# Tuning an antibody Fv against a cupin domain-containing protein

The target is a cupin domain-containing protein from Streptosporangiaceae.

Target sequence: EVVTFRHPGGGSARLLVGTDAPAILELWDWRLGPGEHHDGDAHPAGTREMLTVLEGQLTLSVYGRSHVVGPGEAVVFSADRPHRYANEHDEPLRFVMVVTEPPAPPDVLAENPHMTDE

Starting Fv, with heavy (HC) and light (LC) chains each numbered sequentially: VH: QVHLVQSGSELKKPGASVKVSCKASGYTFTKQIIKWVRQAPGQGLEWMGWIKVKDRVMAYAQGFTGRFVFSLDTSVDTAFLEISSLKTEDTGIYYCATTPIDDDGEYDDYFEKRAVWGRGTLVTVSS VL: QSVLTQPPSASGTPGQSVNISCSGSSSRIGYLKLYWYQQLPGTAPKLLIYRNNKRPSGVPDRFSGSKSDTSASLAISGLRSEDEADYYCATLRYRTKIVLFGGGTKLTVL

Here is the predicted structure of the unmutated complex.
Amino acid sequence: EVVTFRHPGGGSARLLVGTDAPAILELWDWRLGPGEHHDGDAHPAGTREMLTVLEGQLTLSVYGRSHVVGPGEAVVFSADRPHRYANEHDEPLRFVMVVTEPPAPPDVLAENPHMTDE
Amino acid sequence: QVHLVQSGSELKKPGASVKVSCKASGYTFTKQIIKWVRQAPGQGLEWMGWIKVKDRVMAYAQGFTGRFVFSLDTSVDTAFLEISSLKTEDTGIYYCATTPIDDDGEYDDYFEKRAVWGRGTLVTVSS
Amino acid sequence: QSVLTQPPSASGTPGQSVNISCSGSSSRIGYLKLYWYQQLPGTAPKLLIYRNNKRPSGVPDRFSGSKSDTSASLAISGLRSEDEADYYCATLRYRTKIVLFGGGTKLTVL
């Protein structure tokens, strides 16, 4: 069941597939038109993102620096800090991204079946 | 108390557009997620998606990414669903519902017990 | 292709009990948080059960929910004519926060 996210800086991200809890592994399909961007807040500690550009040029800002990633190129970075994807070029940008998060504590991921009613 | 007031019934022809409103009061509007649910005549409930008021992030369920647009007017604490290029199969009741966000600004299923639903807006598309 | 499968109808007599089942179409539901909604004729859905078995304030205790690894159930005891409604099980996908509804069960009170 594909879900499409739209963000205030424009563009769209489609969650194509992901694992169920407790471990998070997700595959995303990002599309940003010229001048569009997404500002990502810091994710949980240990979150990693790996992406490859299929079309256009990605400007990735993280660690206080910007990196340009072109077609057929790939990067991995720690997404547990502020980061930004941007299309600073005149052509459409498309990239595919994998997100991993470490397992959350057990009481967050699974509700204990023997917990009492209200 | 949170209250949701939805706009009145609409009768439209195929190809037209409709904009359903959902006015909220009772909580700070920026602390809400606005959810949209469709119900075709005689059919079950169908989740369309949501918009988070604070940051305007939107999520659309599969099948609702084309002609359906969520939007907000925070000056009047109102959410909107716009449907363009109406088809007869768009006929149905459209509900909005709100759920507060948690202290981290995120949707938590715990808060579904505090969800509030509008009464629904009937949209009829016929020629 | 609903993720959650419900019988299309159920029935009972006043004063009796009824169970409405909800099962996963392709896998176990043990990690899912199940919700139940009541929709009375001509009205918006109302949350009856959240997180498998918890009731919001104002929901009578004759409504109860349970869940095993493979199915969930809404039990209604002391059936009343006003319980005649459509009942939906639902689950929330953790990452997307999208609610997936079952197909609904029309309960008739005879």
């Amino acid at each position: 069941e594909v879900v499409t996210f739209r963000h205030p800086g424009g563009g769209s991200a489609r969650l194509l597939v992901g694992t169920d809890a407790p471990a998070i592994l997700e595959l995303w399909d990002w599309r940003l038109g010229p001048g569009e961007h997404h500002d990502g807040d810091a994710h949980p500690a240990g979150t990693r993102e790996m992406l490859t550009v299929l079309e256009g040029q990605l400007t990735l800002s993280v660690y206080g620096r910007s990196h340009v990633v072109g077609p057929g190129e790939a990067v991995v970075f720690s997404a547990d800090r502020p980061h930004r994807y941007a299309n600073e070029h005149d052509e459409p940008l498309r990239f595919v991204m994998v997100v991993t998060e470490p397992p959350a504590p057990p009481d967050v991921l699974a509700e204990n079946p023997h917990m009492t009613d209200e | 108390q949170v209250h949701l007031v939805q706009s009145g019934s609409e009768l439209k022809k195929p190809g037209a557009s409709v904009k359903v409103s959902c006015k909220a009061s009772g909580y700070t509007f920026t602390k809400q997620i606005i959810k949209w649910v469709r119900q075709a005549p005689g059919q079950g409930l169908e989740w369309m998606g949501w918009i988070k008021v604070k940051d305007r992030v939107m999520a659309y369920a599969q099948g609702f990414t084309g002609r359906f647009v969520f939007s907000l007017d925070t000056s009047v604490d109102t959410a909107f669903l716009e449907i363009s290029s109406l088809k007869t199969e768009d006929t149905g009741i459209y509900y909005c519902a709100t759920t507060p966000i948690d202290d981290d600004g995120e949707y938590d299923d715990y808060f579904e017990k505090r969800a509030v639903w509008g009464r629904g807006t009937l949209v009829t598309v016929s020629s | 292709q609903s993720v959650l499968t419900q019988p299309p109808s159920a029935s009972g007599t006043p004063g009796q009990s009824v169970n409405i089942s909800c099962s996963g179409s392709s896998s176990r539901i043990g990690y899912l948080k199940l919700y139940w909604y009541q929709q009375l004729p001509g009205t918006a859905p109302k949350l009856l059960i959240y997180r498998n078995n918890k009731r919001p304030s104002g929901v009578p205790d004759r409504f109860s929910g349970s869940k095993s690894d493979t199915s969930a159930s809404l039990a209604i005891s002391g059936l009343r004519s006003e319980d005649e409604a459509d009942y939906y099980c639902a689950t929330l996908r953790y990452r997307t926060k999208i609610v997936l509804f079952g197909g609904g069960t029309k309960l008739t009170v005879l």

All structures and outcomes here are computed predictions, not measurements.

## 1. HC D55S + LC Y94L

HC D55 only grazes target P8, while LC Y94 rests against target I24. Predicted affinity following these changes turns out about the same, so the starting design remains the current lead.

The pose shifts, HC S55 still grazes P8, and LC L94 finds no steady partner. The tyrosine's packing looks dispensable, though new contacts elsewhere may compensate.

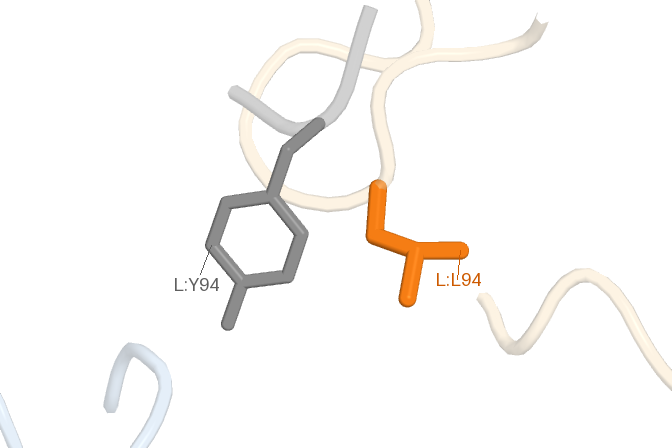
LC Y94L with the old binder overlaid on the new pose, old side chain gray and new orange; target residues, blue in close-ups, are too distant to appear. Only one of the repeated predictions is pictured each time, with dashes for its possible hydrogen bonds; the discussion ignores those that don't recur across predictions.

## 2. HC M58D + LC Y31F + LC Y50R + LC K54N

HC M58 lies against target R6, and their backbones hydrogen-bond. LC Y31 has no steady contact, while LC Y50 and K54 skim target E118 and E111. Introducing these changes sharply lowers predicted affinity.

No reliable pose emerges. Aspartate favors strands poorly and might disturb the backbone pairing at HC 58, but any of the four could be responsible.

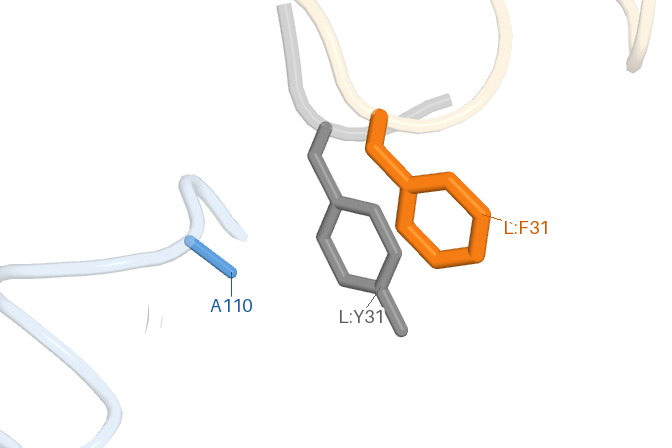
LC Y31F overlaid on the earlier pose, with target A110.

## 3. HC A59S + LC T96E

HC A59 touches target F5, and LC T96 nestles among target V3, F5 and L15. Relative to the current lead, modelled binding deteriorates badly.

The variant cannot be placed with confidence. Both changes add polarity at a hydrophobic patch, where burying a glutamate would probably be especially costly.

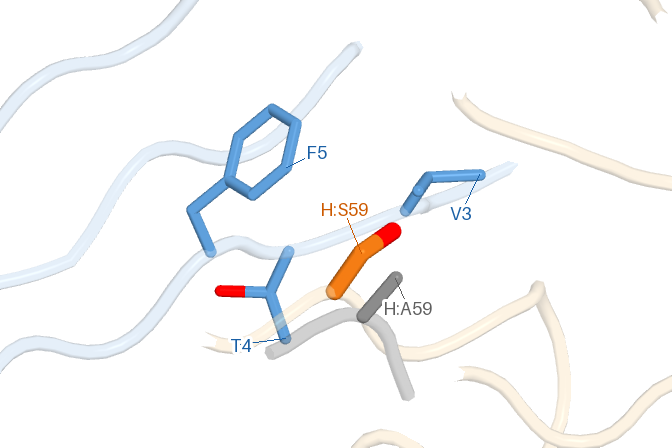
HC A59S with target V3, T4 and F5.

## 4. LC R95E + LC L100I

LC R95 lies against target I24 and E26 and forms salt bridges with E26 and E101. LC L100 hardly reaches target E1. Placed in the current lead, this pair shifts predicted binding strongly for the worse.

There is no trustworthy pose, but repulsion is the likely cause: the charge reversal puts an acid beside two target glutamates.

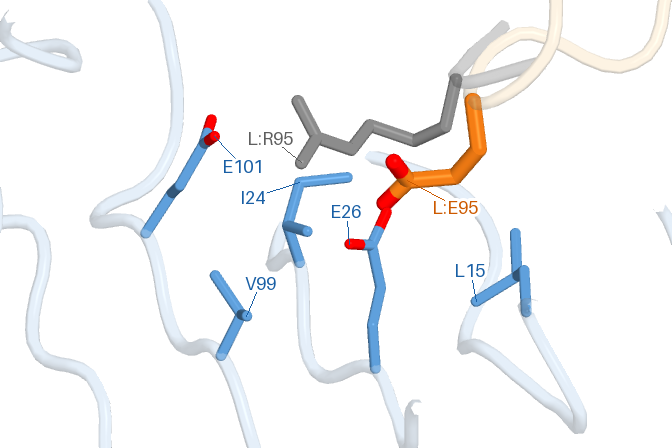
LC R95E overlaid on the earlier pose, with target L15, I24, E26, V99 and E101.

## 5. HC A59M + LC Y50E + LC K54L + LC I98V

HC A59 contacts target F5 and LC I98 contacts target V3, while LC Y50 and K54 brush the target's C-terminal tail. With these changes in place, the binder is predicted to underperform the current lead.

HC M59 spreads across target V3, T4 and F5, but LC V98 scarcely reaches V3, and LC E50 and L54 contribute little. The pose shifts, and LC R95 stops packing against target E26. The methionine may be crowding the interface despite its extra contacts.

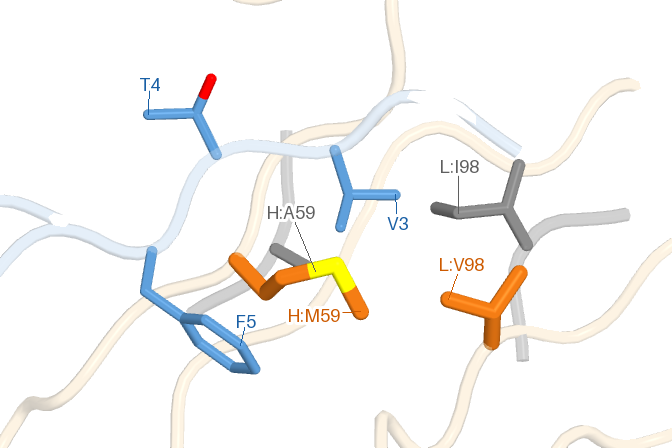
HC A59M + LC I98V with target V3, T4 and F5.

## 6. HC D55N + LC Y94R

HC D55 sits at the edge of target P8, and LC Y94 leans on target I24. Predicted binding after these changes: improved. This variant becomes the current lead.

In a shifted pose, LC R94 forms a salt bridge with target E101, touches A104 and hydrogen-bonds through its backbone to D20. HC N55 remains marginal. Variant 1, with leucine at LC 94, brought no gain, so positive charge near these acids is the likelier explanation, although neither change is tested alone.

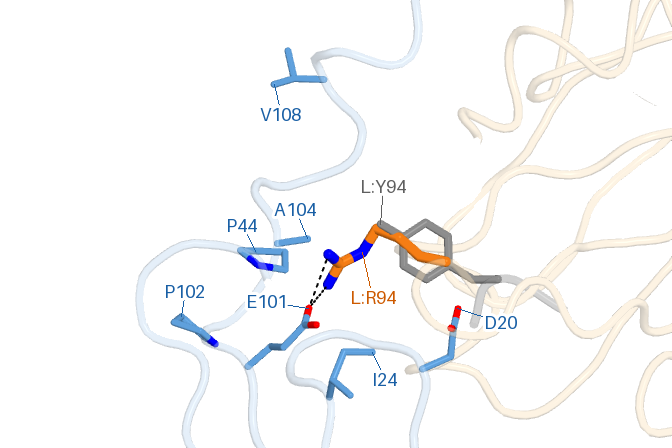
LC Y94R with target D20, I24, P44, E101, P102, A104 and V108.

## 7. LC K54L + LC R95Y

LC K54 now hydrogen-bonds to the backbone of target A110. LC R95 contacts target E26, V99 and E101, with a salt bridge to E26. Computed affinity following these changes turns out lower.

LC Y95 packs broadly and hydrogen-bonds to target H43, while LC L54 merely brushes target D117. The added packing probably cannot repay the lost salt bridge and the lysine's hydrogen bond.

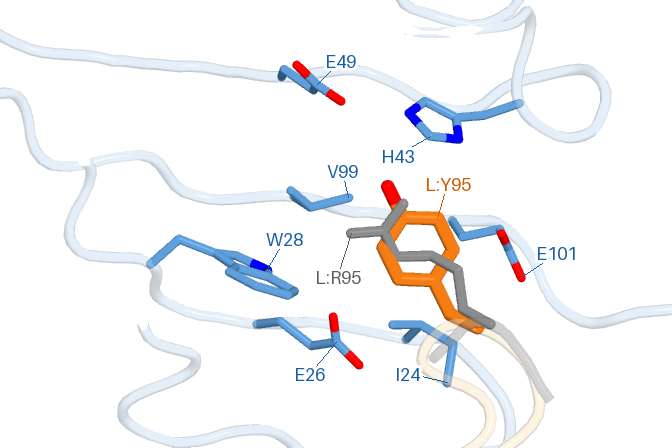
LC R95Y with target I24, E26, W28, H43, E49, V99 and E101.

## 8. HC K52N + HC M58A + LC R28I + LC G30L

HC K52 has no steady partner, and HC M58 pairs backbones with target R6. LC R28 and G30 skim target A21 and D107. Introducing these changes raises predicted affinity, and all four carry forward into the current lead.

HC A58 keeps the backbone bond, so that bond does not need methionine. HC N52 and LC I28 make no lasting contact. LC L30 settles against target P106 and pairs backbones with D107, which also gains a salt bridge from LC K33. This hold on the tail plausibly outweighs the loss of LC R94's bridge to target E101.

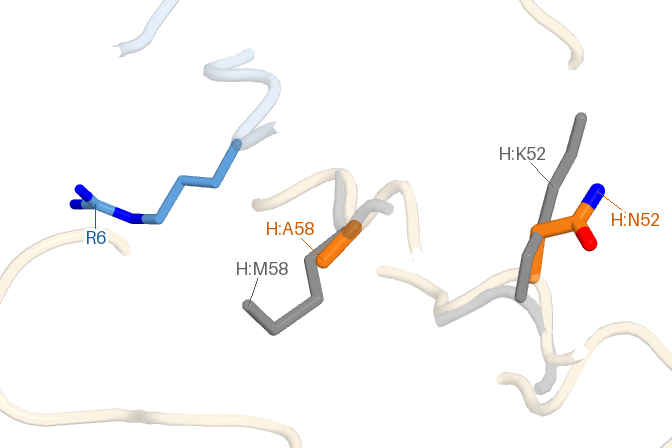
HC M58A + HC K52N with target R6.

## 9. HC A59E + LC S27F

HC A59 sits against target F5, and LC S27 just reaches target A21. Relative to the current lead, predicted binding deteriorates severely.

No dependable pose results. A charge against the phenylalanine ring is a reasonable suspect, though the added bulk at LC 27 could also matter.

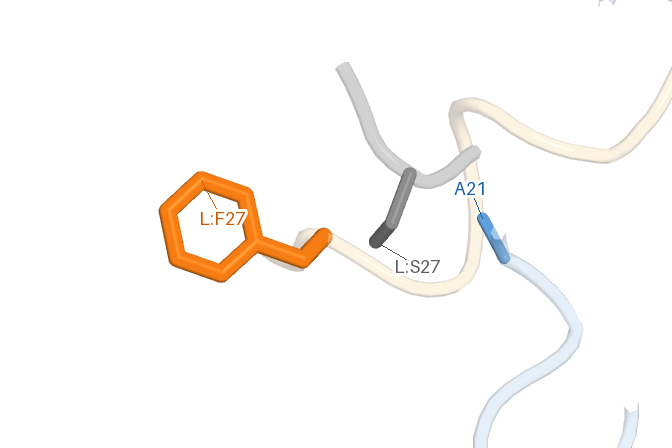
LC S27F overlaid on the earlier pose, with target A21.

## 10. LC L30F + LC Y31I

LC L30 holds target P106 and D107, while LC Y31 now lies across target A21, P22, P105 and P106. Placed in the current lead, these changes shift modelled binding very unfavorably.

The pose moves, LC F30 loses steady contact, and LC I31 keeps only A21. LC K33 and N52 also let go of target D107. Aromatic rings stack well on prolines, so isoleucine may be a poor substitute at 31, while phenylalanine may fit badly at 30.

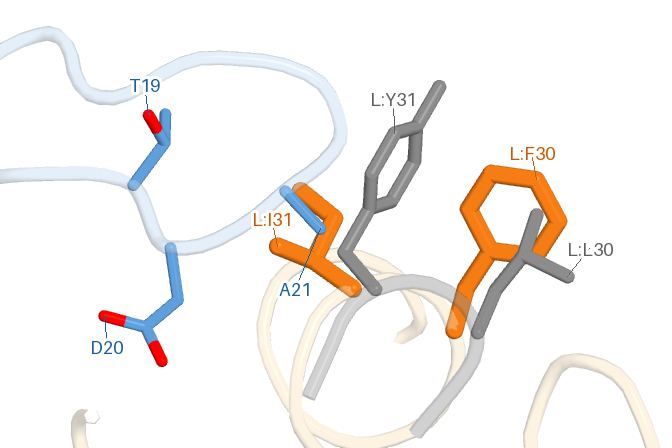
LC L30F + LC Y31I with target T19, D20 and A21, the old binder overlaid on the new pose.

## 11. LC Y31R + LC Y50N

LC Y31 covers target A21 and the neighboring prolines, and LC Y50 hydrogen-bonds to target D117. With this pair in place, the binder is expected to underperform the current lead.

In the altered pose, LC R31 engages A21 but leaves the prolines, and LC N50 has no stable partner. LC L30, though unchanged, loses target P106 and D107, suggesting that the tyrosines help hold the tail in position.

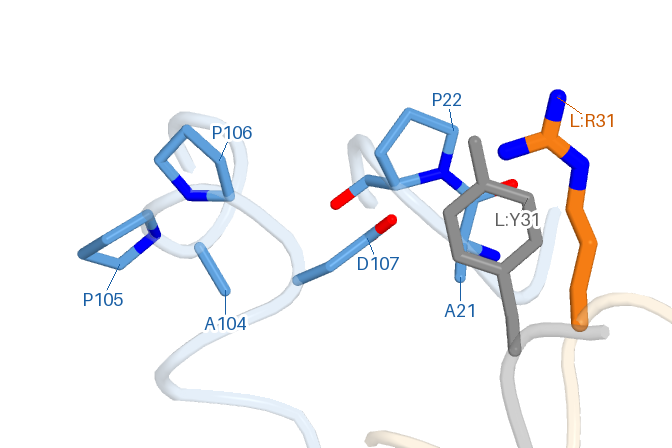
LC Y31R with target A21, P22, A104, P105, P106 and D107.

## 12. HC A59T + LC L30F

HC A59 touches target F5, while LC L30 rests on target P106 and pairs backbones with D107. Predicted binding after these changes: greatly reduced.

Both new side chains keep their packing partners, but the D107 backbone bond disappears. As the pose shifts, HC W47, HC W50 and LC Y31 lose target V3, F5 and P105, respectively. Extra bulk may displace neighbors at either site, and both variants carrying LC L30F fare badly.

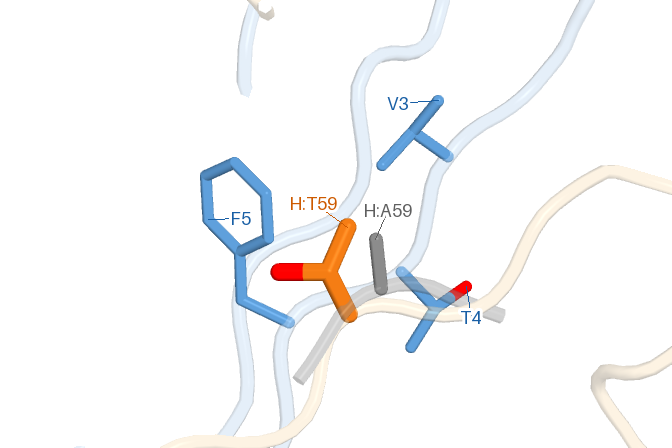
HC A59T with target V3, T4 and F5.

## 13. HC Y110F + LC L30R + LC Y50P + LC R95K

HC Y110 and LC Y50 contact target D117, and LC L30 holds target P106 and D107. LC R95 lies against target I24, E26 and V99, bridging to E26. Predicted affinity following these changes turns out lower.

The pose shifts. LC K95 forms salt bridges with target E26 and E101, but the other three new residues have no steady contact. Since the charge pairing survives, a loosened tail seems the better explanation.

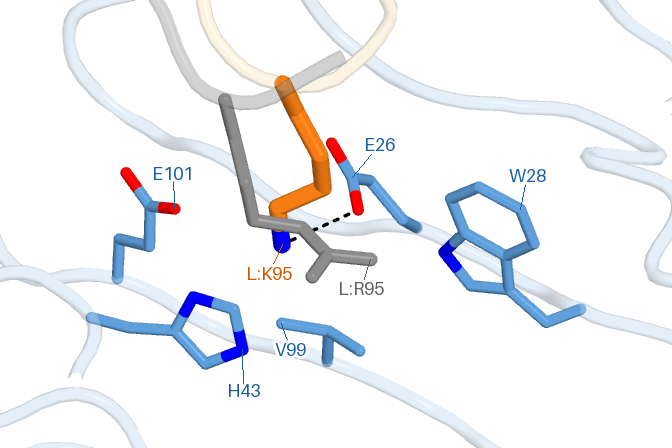
LC R95K with target E26, W28, H43, V99 and E101, the old binder overlaid on the new pose.

## 14. HC V57I + HC E112L

HC V57 lightly brushes target F5 through P8, and HC E112 has no steady contact. Introducing these changes raises predicted affinity, making this the current lead.

HC I57 packs against target F5 and H7, so its extra carbon probably fills a gap. LC R94 regains its bridge to target E101, though some packing on target D20 is lost. HC L112 has no lasting partner, so contacts cannot explain any part it plays.

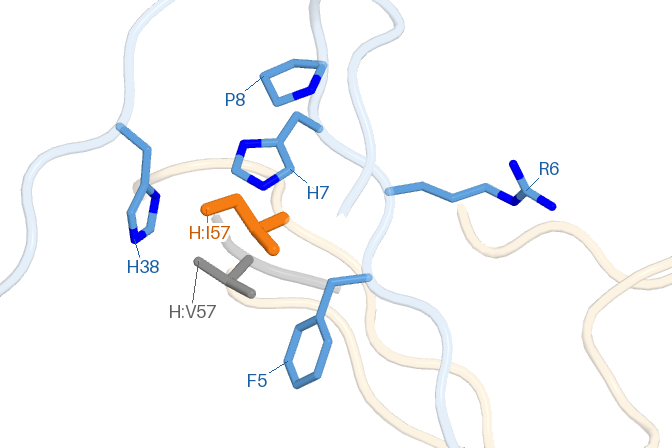
HC V57I with target F5, R6, H7, P8 and H38.

## What this target wants

Variant 14 is the overall best, with far better predicted binding than the start. It carries HC K52N + D55N + V57I + M58A + E112L and LC R28I + G30L + Y94R.

Final sequence: VH: QVHLVQSGSELKKPGASVKVSCKASGYTFTKQIIKWVRQAPGQGLEWMGWINVKNRIAAYAQGFTGRFVFSLDTSVDTAFLEISSLKTEDTGIYYCATTPIDDDGEYDDYFLKRAVWGRGTLVTVSS VL: QSVLTQPPSASGTPGQSVNISCSGSSSIILYLKLYWYQQLPGTAPKLLIYRNNKRPSGVPDRFSGSKSDTSASLAISGLRSEDEADYYCATLRRRTKIVLFGGGTKLTVL

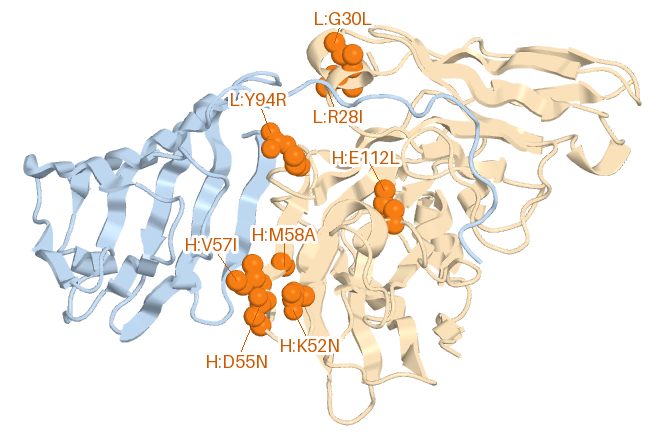
The whole final complex, target pale blue and binder pale orange, with side chains that differ from the start as orange spheres.

Every variant combines changes, so preferences at single positions are inferences.

Along the target's N-terminal strand, the predictions favor backbone pairing from HC A58, Y60 and Q62 to target R6, T4 and V2. They also favor snug, uncharged packing around target V3 and F5, supplied by HC W50, HC I57, a small HC A59, and LC T96 and I98.

At target D20, E26 and E101, they favor positive side chains, here LC R93, R94 and R95.

Along the target's tail, they favor leucine at LC 30 and tyrosine at LC 31 against the prolines. Basic or hydrogen-bonding residues suit the tail's acids: LC K33, N52 and K67 meet target D107, while LC Y50 and HC K113 meet target D117.

The predictions argue against acids beside target F5, anything larger than alanine at HC 59, losing the positive charge at LC 95, phenylalanine or arginine at LC 30, and replacing LC Y31 or Y50.